Scientist: A tyrosine stands out as the only aromatic residue in this site on an Escherichia coli adhesin, and a 64-residue minibinder is set against it.

The target sequence is MNATDGVTLTGELNTNLETDSLTYLSDVTVNGNLTNTSGAVSLQNGVAGDTLTVNGDYTGGGTLLFDSELNGDDSVSDQLVMNGNTAGNTTVVVNSITGIGEPTSTGIKVVDFAADPTQFQNNAQFSLAGSGYVNMGAYDYTLVEDNNDWYLRSQEVTPPSPPDPDPDPTPDS

The starting binder is GEPEPYPYTFSYNDDKDGQSLTFTLDLTPEEARELLRRIEGRPSSALALFRLINEFIRERRARR

Predicted complex (target, then binder):
Amino acid sequence: MNATDGVTLTGELNTNLETDSLTYLSDVTVNGNLTNTSGAVSLQNGVAGDTLTVNGDYTGGGTLLFDSELNGDDSVSDQLVMNGNTAGNTTVVVNSITGIGEPTSTGIKVVDFAADPTQFQNNAQFSLAGSGYVNMGAYDYTLVEDNNDWYLRSQEVTPPSPPDPDPDPTPDS
Amino acid sequence: GEPEPYPYTFSYNDDKDGQSLTFTLDLTPEEARELLRRIEGRPSSALALFRLINEFIRERRARR
């Protein structure tokens, strides 16, 4: 648990919040704008399924850290819910909790644009840190936008081809 | 032997504004005493407590 510092936060803040350093927001509702242009916002507490809800505008640029069960479409994951205008390029770090890797179709939702898209602009982008994927077992998960939401979708890792068999040393008969 | 960390829970409730925060932290007795000293200043809001707790955790992380 030391990577998460053993922190769980639950609550509701009636404020605009600007994060410029490592900040824990496990299961919190922000009734205001969340601006994370240079900080690291962590929902990680060793338990997947926490929800950070932003009821104002979300402006990214920094990092979000999630816990996610990396299995199929029904996997439990931490989630960002955005109920206003969204902007910025957010780097996402995913820690796997109890998953073993499974195929997905729709995928594991990690970002939910819950605002009315005819009234709010959804301009935020999200990308996985590092190599752009998270391996779990036989699967690599990538982060994909679909219908205004963002999902972790798995692709089976192609194993290396087996070596060609040695030529048969047995003489022809 | 060395004292083990315990989970400590801190809560702030402001019924007028509907703000609430609950924190759970694993603290050694020494860390708990230090945090309690900081909280004795009586944060004036949920946001103030939120920032105090997060600053404490960041400082602890830097020491570990």

How do they fit together?

Colleague: All structures and binding effects here come from computation, not from experiment. The binder's second strand pairs with the target strand running from T8 to E12. Its second helix lies across the target's leucines and the stretch around that tyrosine, Y24. Each step is compared with the reference, the best design so far.

Scientist: The first step is N54→W, in the binder's helix. What happens?

Colleague: It is predicted to impair binding severely. N54 rests against target T23 and hydrogen-bonds to the backbone of Y24. With tryptophan, no reliable complex emerges, probably because the large ring neither fits there nor reproduces the amide's bond.

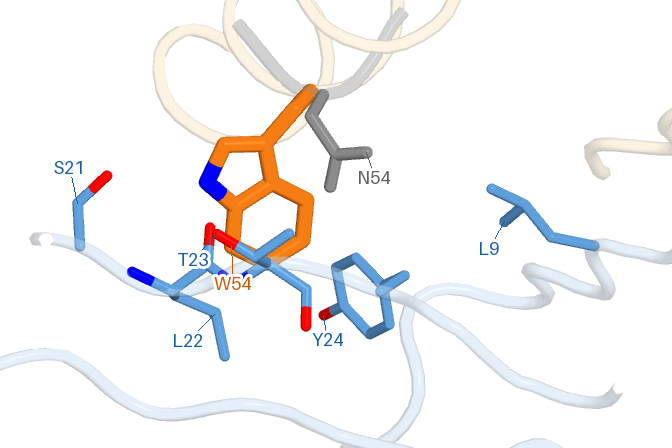
N54→W near target T23 and Y24, with the old side chain gray, the new one orange and target residues blue. These views use one predicted model apiece and draw its polar contacts as dashes; only those that persist from model to model count as bonds in the text.

Scientist: What about T24→E/R64→Y in the binder?

Colleague: Predicted affinity is essentially unchanged. Strand position 24 pairs with target T8 through its backbone, which glutamate does equally well. Neither residue at the terminal position 64 holds a steady contact. Binder R61 loses its bond to the backbone of target A3, at little apparent cost.

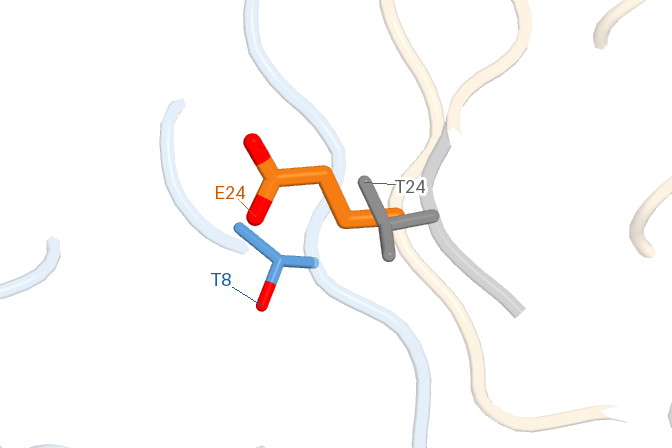
T24→E beside target T8.

Scientist: And Q19→L/R58→Q, in strand and helix respectively?

Colleague: That pair is expected to reduce affinity sharply, leaving no dependable binding pose. Q19 normally bonds to the backbone of target N14, while R58 bonds to target S21 and the L22 backbone. Leucine has no polar side-chain group and glutamine has a shorter reach than arginine, so either could be responsible.

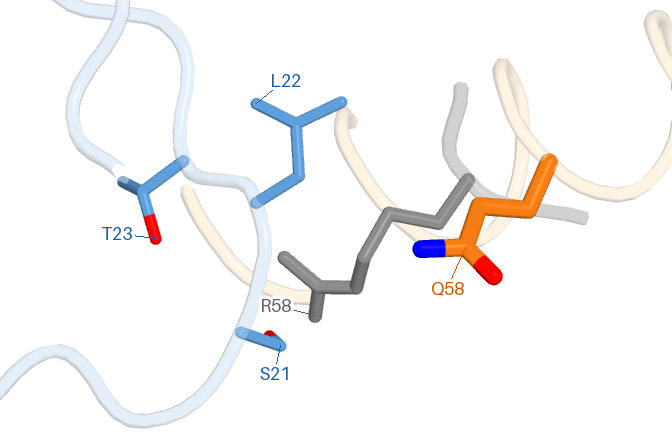
R58→Q near target S21, L22 and T23.

Scientist: How does L21→Y/N54→Y fare?

Colleague: It is predicted to destabilize the complex greatly. Binder L21 nestles against target L13 and N54 against T23, but the variant's placement is too uncertain to read contacts from. Crowding by the rings is plausible, as with tryptophan at 54, though I cannot separate the two replacements.

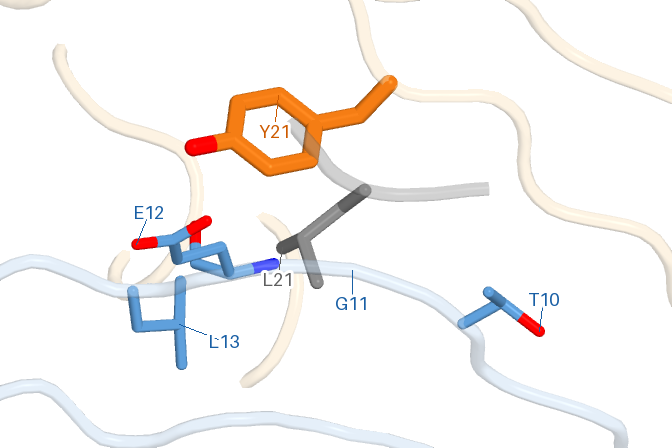
L21→Y near target G11, E12 and L13.

Scientist: What does F50→K do in the helix?

Colleague: It is predicted to diminish binding drastically. F50 fills a largely hydrophobic patch formed by target L9, L13, L17, T23 and L25. Lysine yields no trustworthy pose, presumably because it removes the ring and puts a charge among leucines.

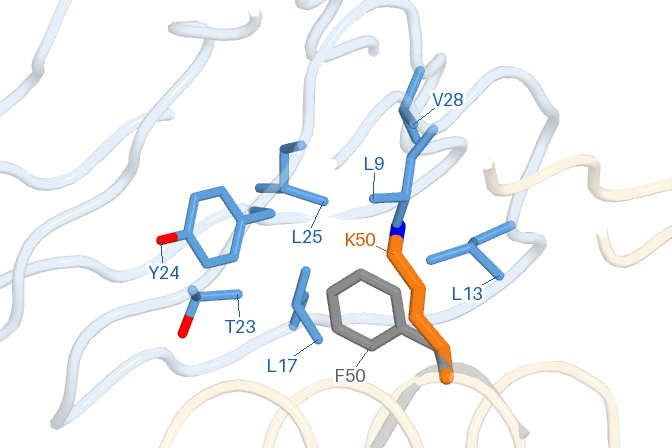
F50→K facing target L9, L13, L17, T23 and L25.

Scientist: Back on the strand, what about L21→H?

Colleague: This is expected to reduce affinity. Histidine leans on target N14, whereas leucine meets L13. Binder S20 stops pairing with target E12, and binder R60 and R61 lose their backbone bonds to target D5 and A3. A polar ring seems a poor substitute for leucine against leucine.

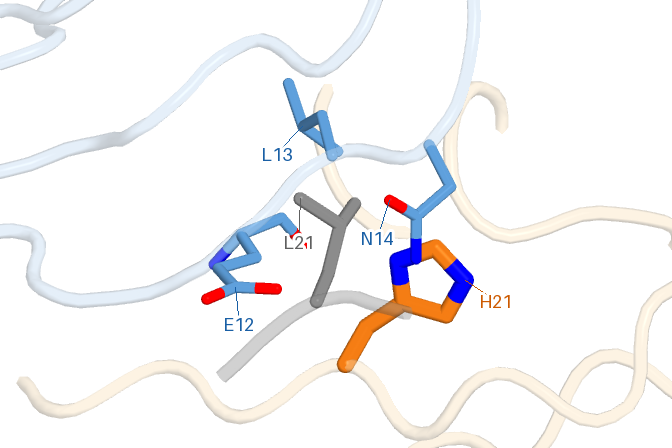
L21→H near target L13 and N14.

Scientist: Next is R60→V, near the end of the helix.

Colleague: It is predicted to boost binding substantially, and becomes the reference. Arginine bonds to the backbone of target D5, while valine only grazes V7, which hardly explains the gain. But the pose moves, and the strand pairing slips by two residues. Binder S20 now pairs with target N14 and makes a further hydrogen bond to it, T22 pairs with E12, and T24 with T10. Binder Q19 moves onto target T15. Releasing the arginine may allow this better alignment.

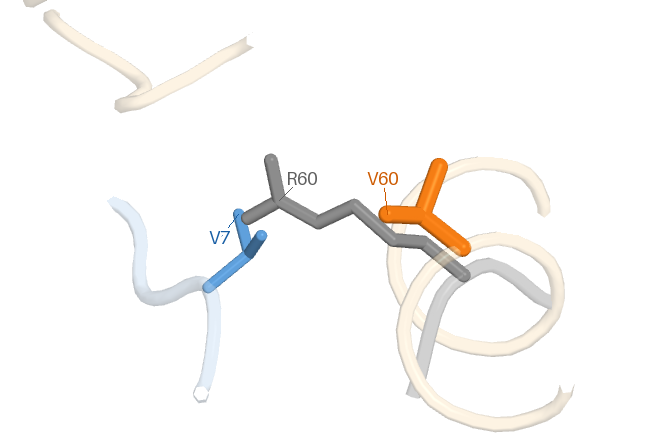
R60→V beside target V7.

Scientist: With V60 in place, what comes of I53→K/R64→Y?

Colleague: The pair is predicted to impair binding heavily, with no credible pose. Binder I53 lightly touches target L9, and R64 brushes target T4, D5 and V7. I suspect the lysine's charge beside L9, since Y64 was tolerated earlier, but that was in a different pose.

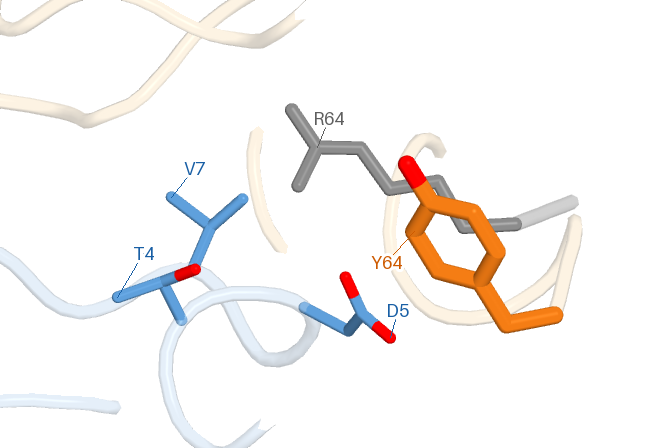
R64→Y near target T4, D5 and V7.

Scientist: And I57→F, one helical turn beyond position 53?

Colleague: Here the replacement is expected to reduce affinity markedly. Phenylalanine keeps isoleucine's contacts with target V7 and Y24 and adds G6, but the binder shifts. Its S20 loses the bonds to target N14, and its Q19 retreats from T15 to N14. The larger ring appears to push the binder out of its favorable alignment.

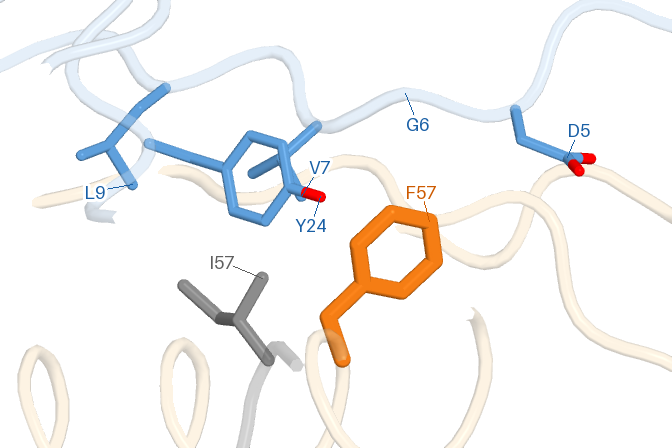
I57→F among target G6, V7 and Y24.

Scientist: What is the outcome for T24→V/R51→D?

Colleague: Together they are predicted to destabilize the complex considerably. Valine preserves the backbone pairing with target T10. In the helix, R51 forms salt bridges with target E18 and D20 and bonds to the E18 backbone, whereas aspartate makes no lasting contact. Facing an acidic loop with another acid is the likelier cause, although neither replacement is tested alone.

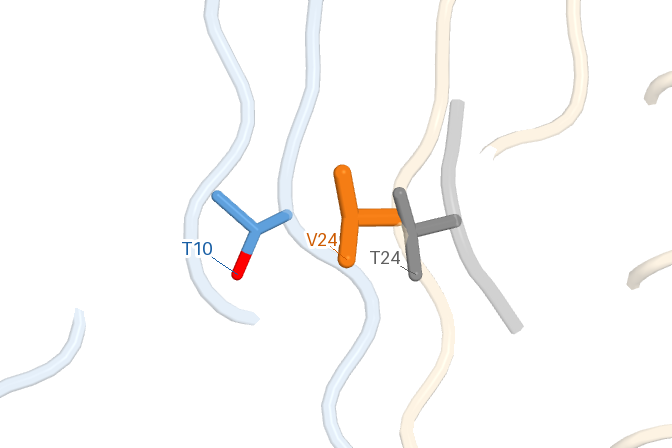
T24→V beside target T10.

Scientist: What about Q19→L by itself?

Colleague: It is predicted to diminish binding severely. Q19 lies against target T15, and with leucine the binder has no well-defined placement. This polar end of the target strand seems to favor an amide. The same replacement might account for the earlier Q19→L/R58→Q result, so the effect of R58→Q remains unknown.

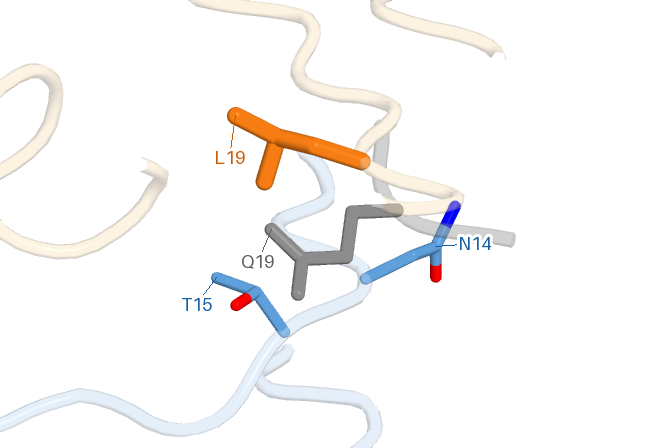
Q19→L near target N14 and T15.

Scientist: Does V60→I change anything?

Colleague: It is predicted to leave binding about the same. Isoleucine sits more fully against target V7, while binder L47 loses contact with target E18. Either branched hydrophobic residue appears to serve, and the reference keeps valine.

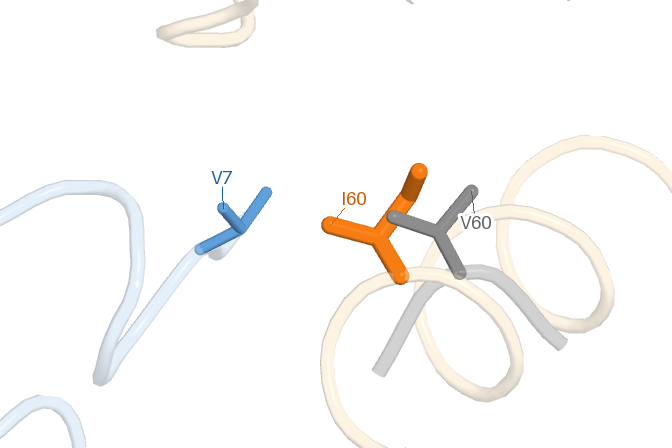
V60→I beside target V7.

Scientist: How about T24→S/N54→Q?

Colleague: This step is expected to enhance affinity, so both replacements enter the reference. Serine keeps the pairing with target T10. N54 in this pose rests only on target T23, whereas Q54 also lies against Y24 and bonds to its backbone. An extra methylene plausibly restores the bond seen in the starting design, without an aromatic ring's bulk. Binder R51 stops packing against target D20, though their salt bridge remains.

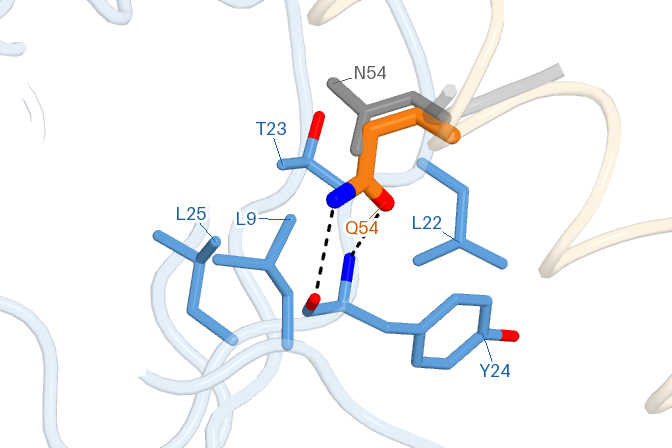
N54→Q near target T23 and Y24.

Scientist: From that reference, what does F50→W/R64→K give?

Colleague: It is predicted to impair binding strongly. Tryptophan covers phenylalanine's patch and reaches target L9 too, but binder A46 and L47 lose target T15 and L17, and binder Q19 loses a hydrogen bond to T15. Position 64 only skims the target with either side chain. The larger ring may prop the helix away, though the lysine's share is unresolved.

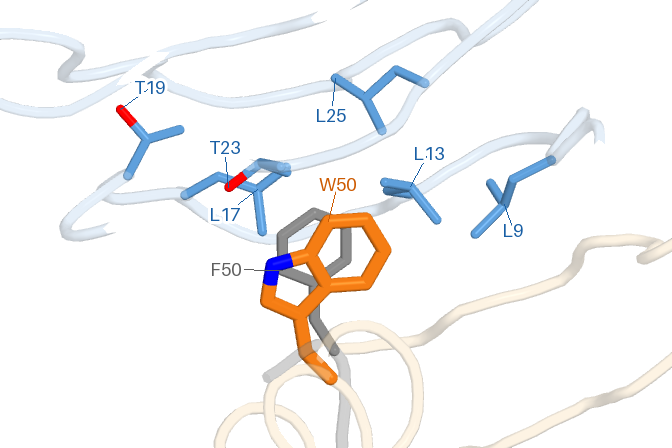
F50→W amid target L9, L13, L17, T23 and L25.

Scientist: And F23→Y/L25→W, both on the binder's strand?

Colleague: They are expected to reduce affinity greatly. Y23 still meets target L9, but W25 touches only V7, where leucine touches both V7 and L9. Binder R61 trades contact with target G6 for a bond to Y24, and binder A46 and L47 again lose T15 and L17. Added bulk may disturb how the helix sits, but I cannot assign that to one replacement.

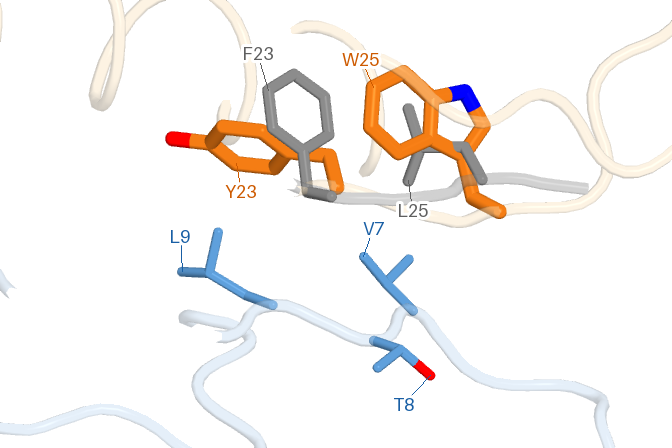
F23→Y/L25→W near target V7, T8 and L9.

Scientist: What if S24→T puts the binder's threonine back?

Colleague: Predicted affinity hardly moves, and serine stays. Both residues pair with target T10 through the backbone. This comparison points to N54→Q as the source of the gain from T24→S/N54→Q.

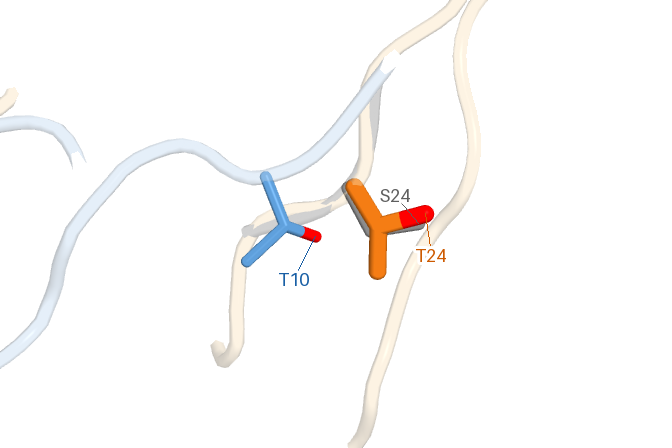
S24→T beside target T10.

Scientist: And T22→N, on the same strand?

Colleague: It is predicted to have little effect on binding, so the reference keeps threonine. Asparagine makes the same backbone bond to target E12, suggesting that the side chain contributes little here.

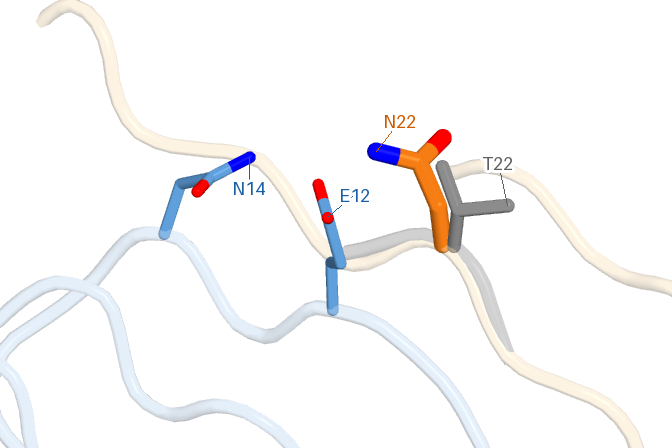
T22→N near target E12 and N14.

Scientist: What does I53→P do?

Colleague: It is predicted to destabilize the complex profoundly. Binder I53 now sits against target L9, and proline gives no convincing pose. Lacking a backbone NH, it probably distorts the helix as well as giving up isoleucine's hydrophobic contact.

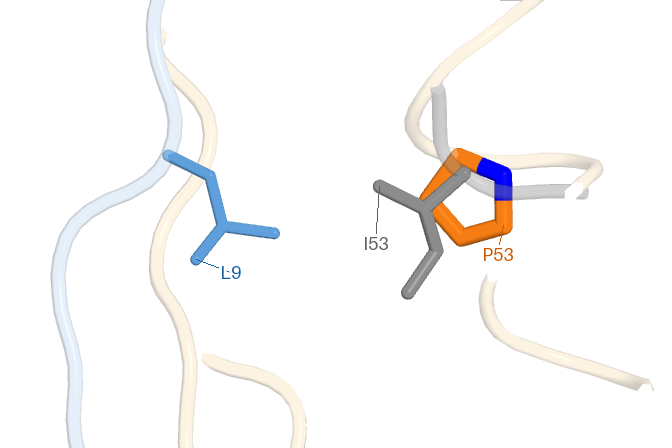
I53→P near target L9.

Scientist: Which design comes out best overall?

Colleague: The one carrying T24→S/N54→Q/R60→V. It is predicted to improve binding greatly over the start, and its interface is modelled with confidence.

Its sequence is GEPEPYPYTFSYNDDKDGQSLTFSLDLTPEEARELLRRIEGRPSSALALFRLIQEFIREVRARR

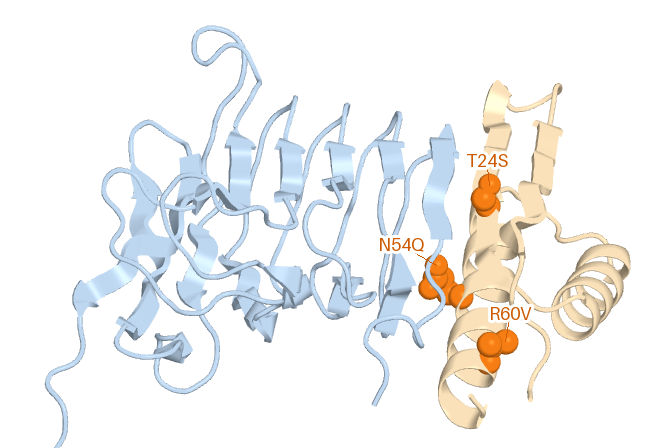
The final complex, with the target pale blue, the binder pale orange and the side chains that differ from the start as orange spheres.

Scientist: So what does this target want from a binder?

Colleague: The predictions favor a strand whose positions 20, 22 and 24 pair with target N14, E12 and T10. The side chains at 22 and 24 tolerate some variation. The hydrophobic face needs a close fit: binder L21, F23, L25, F50, I53 and I57 cover target V7, L9, L13, L17, Y24 and L25, with valine or isoleucine at 60 beside V7.

Around that core, they favor glutamine at 19 for target T15, glutamine at 54 for the Y24 backbone, and probably arginine at 51 for acidic E18 and D20. Binder R58 and R61 bond to target S21 and the V7 backbone respectively, though neither is tested alone.

They argue against charged or polar residues in the hydrophobic core, leucine at 19, proline within the helix and, tentatively, an acid at 51. Larger aromatic rings at the interface are also disfavored, even when they touch more of the target, apparently because they unsettle contacts elsewhere.